Side-chain swaps in a nanobody against a tautomerase family protein

An aspartate on an exposed helix marked the middle of this site on a tautomerase enzyme family protein, with glutamates on one side and arginines on the other. The binder was a nanobody (VHH). All structures and outcomes here were computed, and none was checked by experiment.

Target sequence: MPLVRIDLNEGRSVEDLQRLSRGIHDAILAEYGIPERDYFHILTEHPRGQIVAQDAGLGFERAGGVVLIQIFTQGGRTQEAKQRLFAAVADELSAAGVAGEDVFIGYVENGAGDWSFGFGRAQYITGELAVPKK

Starting nanobody: QVQLVESGGGLVQAEGSLRLSCLVSGDIFDNSLLGWYRQAPGKQREFVARIFSESYVRYADSVRGRFTISKDNSKKTLYLQMGSLQPEDTAVYYCRLRWRGLYWGQGTQVTVSS

Co-folded model of the target and the binder:
Amino acid sequence: MPLVRIDLNEGRSVEDLQRLSRGIHDAILAEYGIPERDYFHILTEHPRGQIVAQDAGLGFERAGGVVLIQIFTQGGRTQEAKQRLFAAVADELSAAGVAGEDVFIGYVENGAGDWSFGFGRAQYITGELAVPKK
Amino acid sequence: QVQLVESGGGLVQAEGSLRLSCLVSGDIFDNSLLGWYRQAPGKQREFVARIFSESYVRYADSVRGRFTISKDNSKKTLYLQMGSLQPEDTAVYYCRLRWRGLYWGQGTQVTVSS
């Protein structure tokens, strides 16, 4: 299970937003082996001036094209798997017209028991859903 | 280890058809995100089509309605059926596989004459 929040500036078409979302999901699907419909994204467009994204020392200027991505998922992936995911997300978004410098990813881990997919049940604990293999 | 081998490229007249194949060695075919990309002379490589399953298929706008991606898990083969070909479709076509890593084929040339 990944829940993904995507924050970006207004100005892209609905079709472009769908491409961004699909590209991120393609990366997670291929690198993490989740079910193809385990797809939960929240896209939020912001008025100009409400996203502040600078540089922590990589030596470049960000224009208004930054895409801030938060990936919430249960732990258990290796550092190598996370690095492959970061690269895959950047690669997929490059194909959708987002420069690599504009792809910002935060990764937030919880536990398998911290998810309710609906009905007030924890489906990874009840066994109704399988935790994706690492 | 994992190898992707494209075939089916060639010379075809405009409005013609070709079927590209990509044979994948290794045990990862069934669970992989598979796709076709192309690169025309002097241009960057661009997305053409992608498949994970029959319900998980995507096309570039420029080929939608003319090209059909499919796969056969028993033959470990990815296909691209290309119809209504135009000179602008002339490119080297690459098979790509992503499954916990990224793998490319060497490409097959498609040339569409007017």

Numbering is sequential along each chain and follows no antibody scheme. In the starting model that aspartate, the target's Asp26, formed salt bridges with the binder's Arg50 and Arg58 in CDR2. Arg96 and Arg98 of CDR3 reached the target's Asp91 and Glu92 on another helix, while Ser53 and Ser55 of CDR2 hydrogen-bonded to Glu36 in a target loop. Each variant was made from the best design so far, called the working design, and compared with it.

1. R58F ranked far lower than the starting design. The binder's Arg58 had lain against the target's Arg22 and paired with Asp26, whereas phenylalanine touched only Arg19. An uncharged ring cannot replace a salt bridge, which probably explains the cost in this setting.

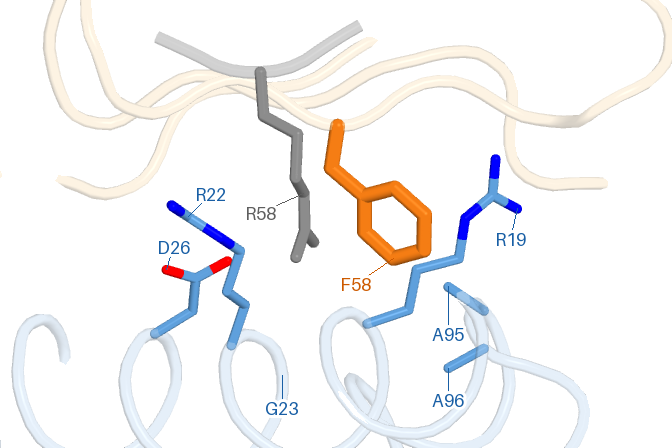
R58F beside target Arg19, Arg22 and Asp26, with the old side chain gray, the new one orange and the target's residues blue. Each close-up shows one of several predicted models, with close polar atoms joined by dashes; the description keeps to bonds found in a majority of the models.

2. Y56W, in CDR2, ranked lower and was dropped. Tyrosine had spread across the target's Arg22, His25, Asp26, Leu29 and Glu36. Tryptophan kept the hydrogen bond to Asp26 but traded Leu29 and Glu36 for Tyr39. Although the binder's Phe47 gained contact with target Ala95, Ser55 lost its bond to Glu36 and Arg58 left Arg22 and Asp26. The larger ring seems to have displaced its neighbors.

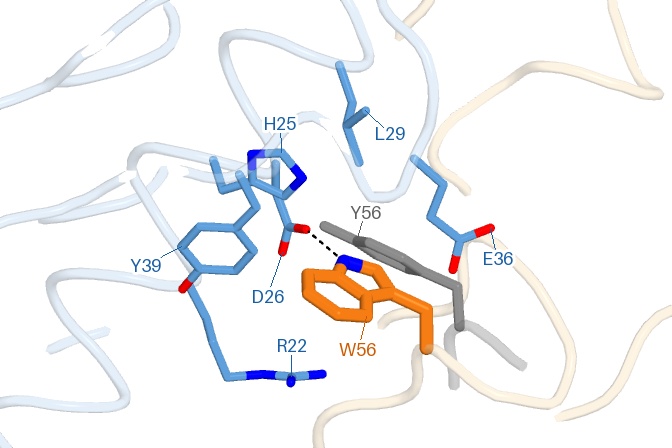
Y56W among target Arg22, His25, Asp26, Leu29, Glu36 and Tyr39.

3. R58G with R100T was predicted to be severely damaging. The variant had no reliable placement on the target. Glycine removed the side chain that had bridged to Asp26, and threonine in CDR3 was too short to mimic Arg100's reach to the backbone of target Lys133 and Lys134. Either swap could have been responsible.

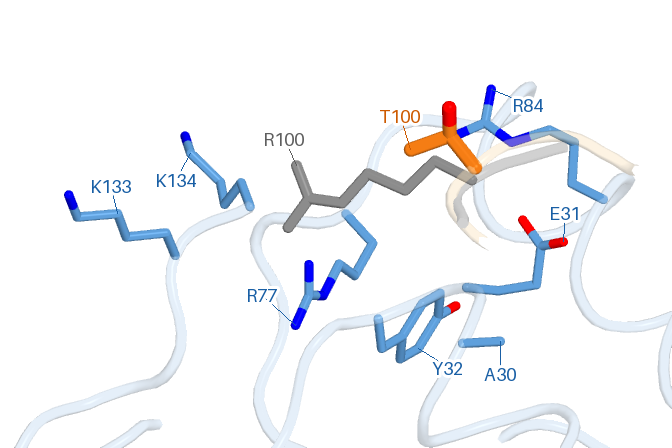
R100T laid onto the earlier design's pose, near target Ala30, Glu31, Lys133 and Lys134.

4. L34I with Y56S ranked higher and became the working design. Position 34, in CDR1, made no lasting target contact with either residue. Serine at 56 kept tyrosine's contact with target Arg22 and its hydrogen bond to Asp26. CDR2 let go of Glu36, while the binder's Leu33, Phe47 and Phe52 gained packing on Glu92, Ala95 and Asp26, respectively. The smaller side chain may have let the nanobody settle against the helices, though a contribution from Ile34 could not be excluded.

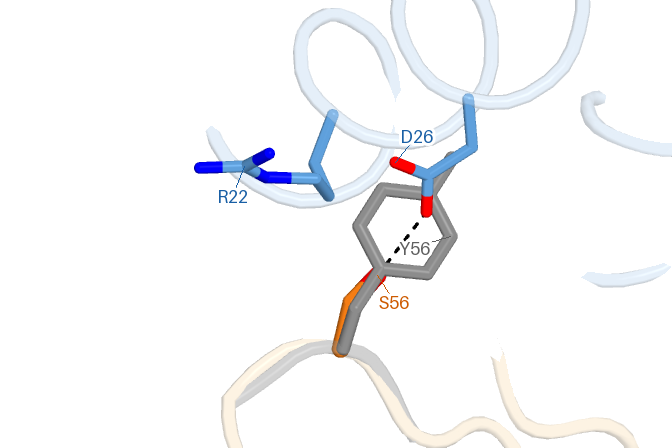
Y56S with target Arg22 and Asp26, the old binder laid onto the new pose.

5. S56G ranked far lower, so serine stayed. Glycine had no hydroxyl to offer the target's Asp26 and no side chain to rest on Arg22. The binder shifted, leaving position 56 just grazing Arg84 and taking its Arg100 off Glu31. That small polar side chain apparently helped hold the pose, and glycine may also have loosened the loop.

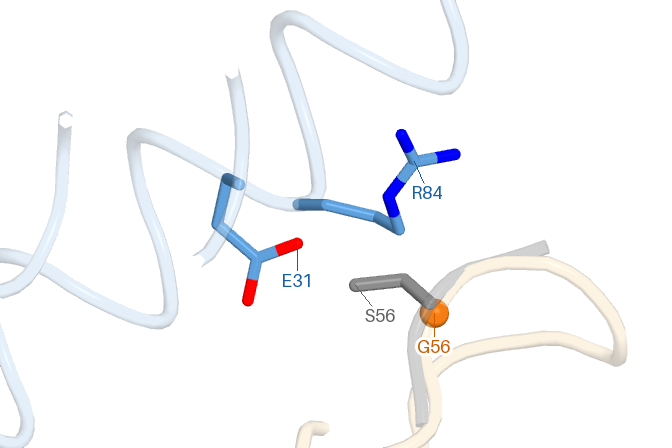
S56G with target Glu31 and Arg84, the old binder laid onto the new pose.

6. R98Q with G101L, both in CDR3, was predicted to be highly damaging. Arg98 had run along the target's Ala30 and Ala88 and paired with Glu31 and Asp91, while the backbone of Gly101 had bonded to Glu31. The variant could not be positioned with confidence. Glutamine lacked the charge and leucine may have crowded the turn, but their effects were not separated.

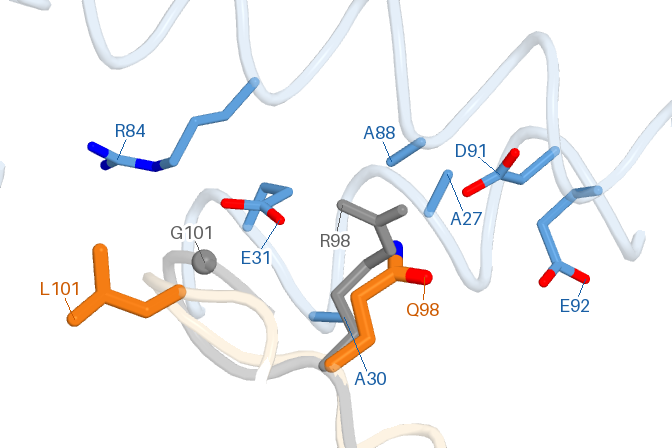
R98Q and G101L laid onto the earlier design's pose, near target Ala30, Glu31, Ala88 and Asp91.

7. R98Y on its own ranked far below the working design. Again no dependable pose emerged. Tyrosine has length and can donate a hydrogen bond, but the space between the target's Glu31 and Asp91 seemed to call for a positive charge.

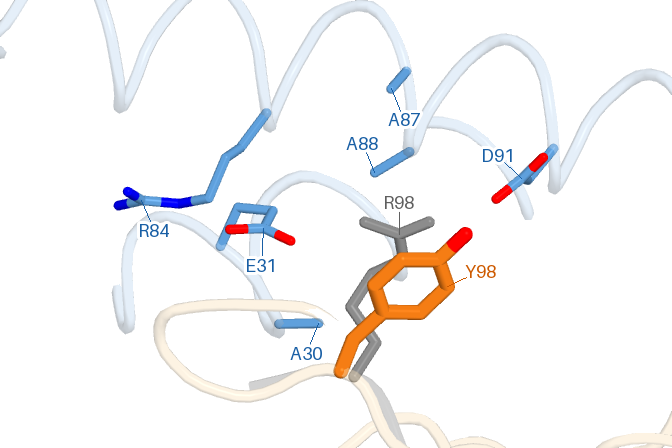
R98Y laid onto the earlier design's pose, near target Glu31, Ala88 and Asp91.

8. F52M with W99R was predicted to be advantageous, and both swaps were carried forward. Methionine in CDR2 covered the target's Asp26 and Leu29, as phenylalanine had. In CDR3, tryptophan had rested on Ala30 and Gly33, whereas arginine only brushed Ala30; the binder's Arg100 also lost its packing on Glu31. These contacts did not explain the gain. A more flexible fit at 52 or extra positive charge near an acidic surface might have helped.

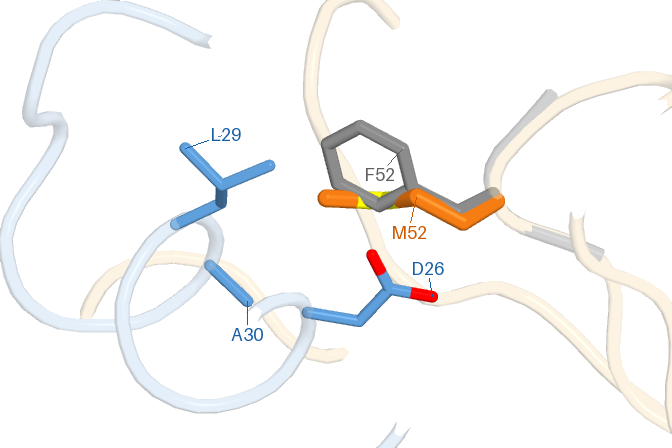
F52M with target Asp26, Leu29 and Ala30.

9. M52I ranked lower, and methionine was kept. Isoleucine touched the same target residues, Asp26 and Leu29, so no lost contact accounted for the result. Its branch close to the backbone may have suited the helix surface less well than methionine's pliable chain.

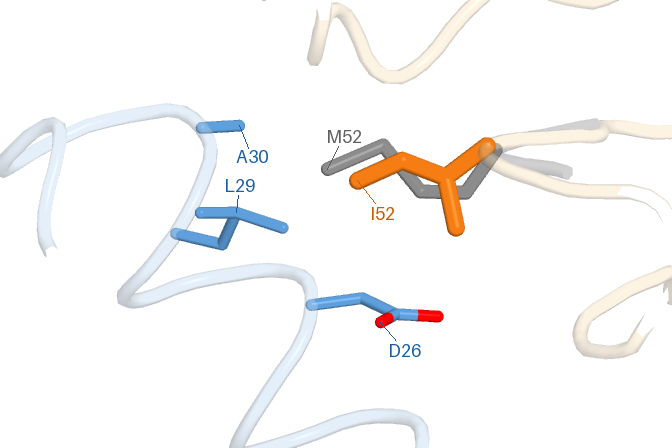
M52I with target Asp26, Leu29 and Ala30.

10. R96F with R98K ranked much lower. Phenylalanine gave up Arg96's salt bridge to the target's Asp91 and found no stable partner. Lysine at 98 still paired with Asp91 but lost Glu31 and the packing on Ala30 and Ala88. Its single amino group apparently could not span the acids as arginine's broad tip had, though the swap at 96 may have shared the blame.

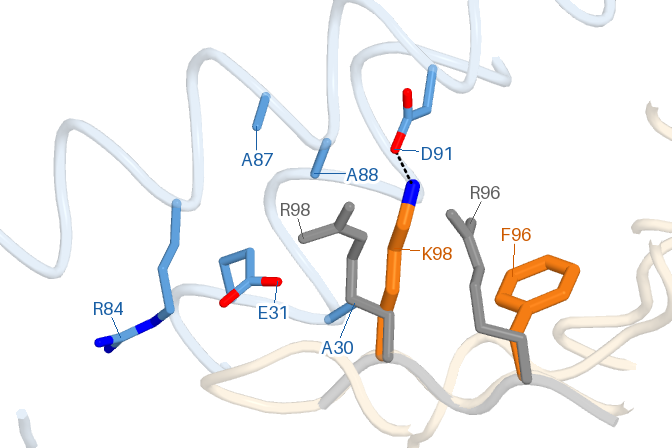
R98K and R96F near target Ala30, Glu31, Ala88 and Asp91.

11. R98Y, now on the design carrying Met52 and Arg99, was predicted to be strongly damaging. This time the ring had a modelled position, lying on the target's Ala30 and Ala88 and hydrogen-bonding to Glu31 and the backbone of Arg84. The salt bridges to Glu31 and Asp91 were gone, suggesting that packing and neutral hydrogen bonds were a poor substitute for charge here.

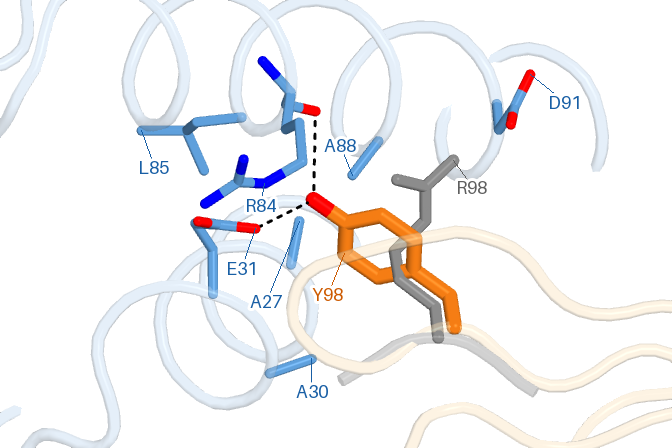
R98Y among target Ala30, Glu31, Arg84, Ala88 and Asp91.

12. R58I with R100K was predicted to be tolerated, ranking about level with the working design, which was retained. By this stage Arg58 no longer bridged to Asp26; it lay against the target's like-charged Arg19 and bonded to its backbone. Isoleucine kept that packing without the bond or the repulsion. Lysine at 100 preserved the bonds to the Ala30 and Lys134 backbones and touched Glu31, but lost Tyr32 and stood clear of Arg77. The binder's Leu33 also left Ala30. Gains and losses may have cancelled.

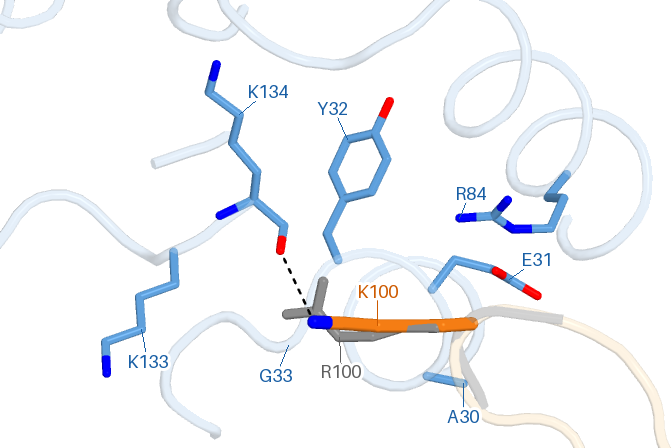
R100K with target Ala30, Glu31, Tyr32 and Lys134.

13. S56Y with R100M ranked far lower. Tyrosine returned to the target's His25, Leu29 and Glu36 while still bonding to Asp26, and the pose moved. CDR2 regained its hydrogen bonds to Glu36, but the binder's Leu33, Phe47 and Met52 came off Glu92, Ala95 and Asp26, largely reversing the changes in variant 4. Methionine at 100 kept the main-chain bond to Ala30 but, lacking a donor in its side chain, lost those to Tyr32 and Lys134. Both swaps plausibly hurt.

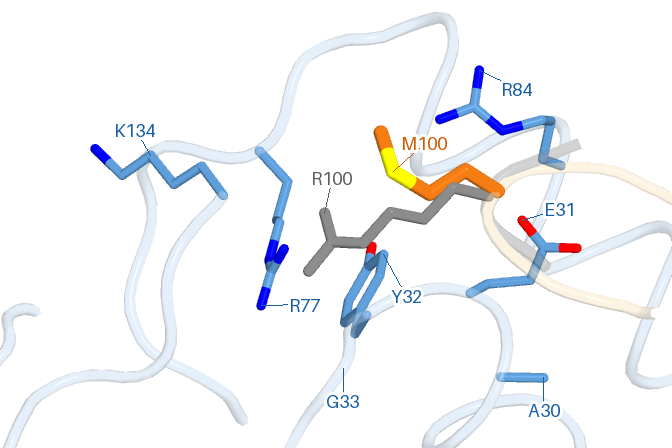
R100M near target Ala30, Tyr32, Arg77 and Lys134.

14. M52F with R99Y ranked below the working design. Phenylalanine met the target's Asp26 and Leu29 just as methionine had, and tyrosine, like arginine, hardly reached Ala30. The binder's Arg100 gained Glu31 while Leu33 lost Ala30. The contacts offered little explanation, but the result agreed with variant 8 in favoring methionine and arginine over a pair of aromatics.

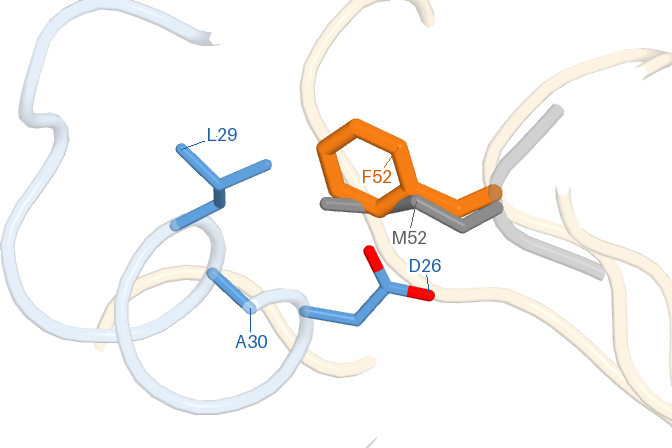
M52F with target Asp26, Leu29 and Ala30.

15. R96P with R99S was predicted to be very damaging. Proline lost the salt bridge to the target's Asp91 and may have distorted the base of CDR3, while serine remained at the fringe of Ala30. The binder's Ser56 slipped off Arg22, and new contacts from Asn31 to Leu29 and Arg100 to Glu31 did not compensate. Removing both positive charges opposite an acidic patch was a likely cause.

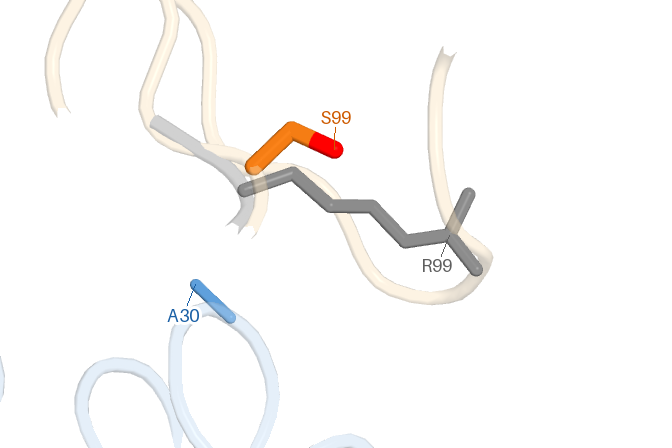
R99S beside target Ala30.

16. R58F, made on the current background, ranked higher and became the working design. Phenylalanine gave up arginine's bond to the backbone of target Arg19, but it removed the like-charge pairing and packed on both Arg19 and Arg22, where an aromatic face suits arginine side chains. The binder's Arg50 added packing on Asp26, and Leu33 left Ala30. Unlike in variant 1, there was no salt bridge to sacrifice, which probably explains the opposite outcome.

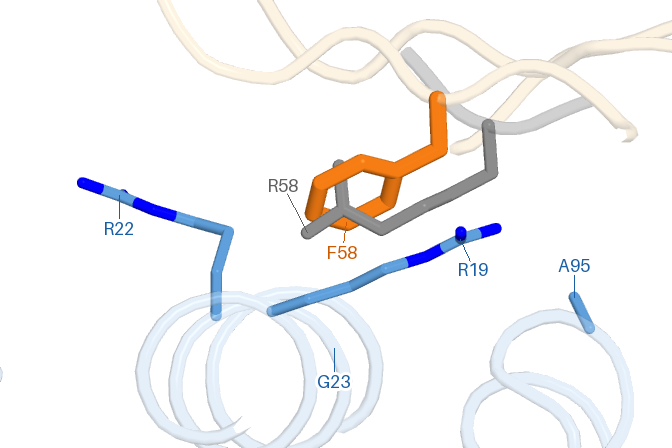
R58F with target Arg19, Arg22, Gly23 and Ala95.

17. L33H with S53K ranked far lower and was discarded. No credible pose was obtained. Leu33 in CDR1 had been seated between the target's Asp26 and Glu92, whereas Ser53 had only skimmed Glu36. A rigid polar ring at the more engaged position was the likelier problem, but lysine was not tested separately.

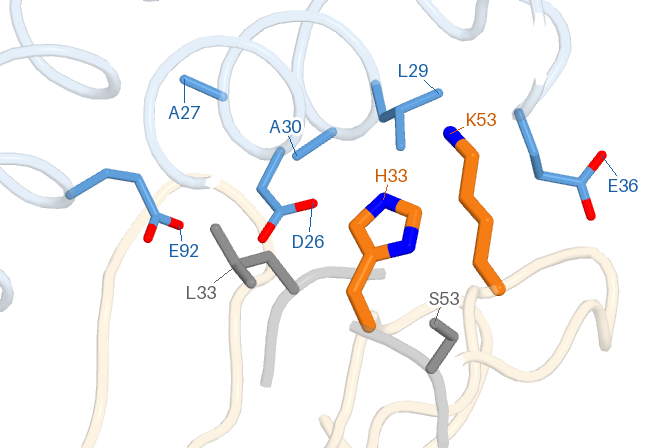
L33H and S53K near target Asp26, Ala30, Glu36 and Glu92.

The best design overall was variant 16, carrying L34I, F52M, Y56S, R58F and W99R. It ranked far higher than the starting nanobody, and its interface was predicted with confidence.

Final nanobody: QVQLVESGGGLVQAEGSLRLSCLVSGDIFDNSLIGWYRQAPGKQREFVARIMSESSVFYADSVRGRFTISKDNSKKTLYLQMGSLQPEDTAVYYCRLRRRGLYWGQGTQVTVSS

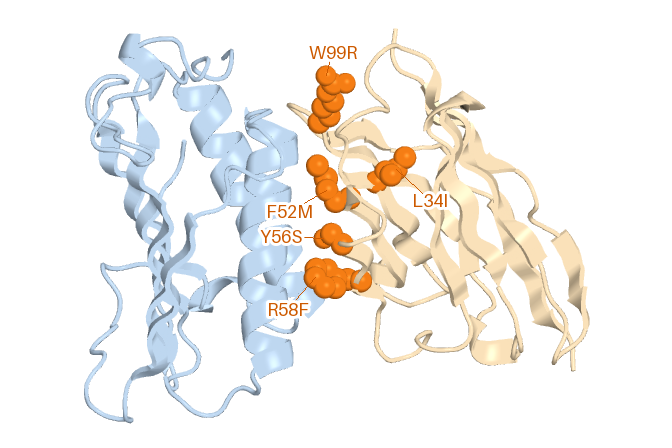
The whole final complex, with the target pale blue, the binder pale orange and the side chains that differ from the start as orange spheres.

The predictions favored a binder that met the target's acidic helices with arginines. The clearest case was binder Arg98, spanning Glu31 and Asp91, where even a well-packed tyrosine fared badly. Arg96 supported it at Asp91, and Arg50, never varied, paired with Asp26 and Glu92. Position 100 appeared to need a long, positive hydrogen-bond donor for the target backbone around Lys134, with Gly101 alongside bonding to Glu31.

Around Asp26, the models preferred a small hydroxyl side chain at binder position 56 and methionine over isoleucine at 52, with Leu33 and Phe47 resting on the target's helices. Phenylalanine at 58 was favored against Arg19 and Arg22, but only once that position no longer supplied a salt bridge. The predictions argued against glycine or a bulky ring at 56, against stripping positive charge from CDR3, and against preserving bonds to the Glu36 loop at the expense of packing on the helices.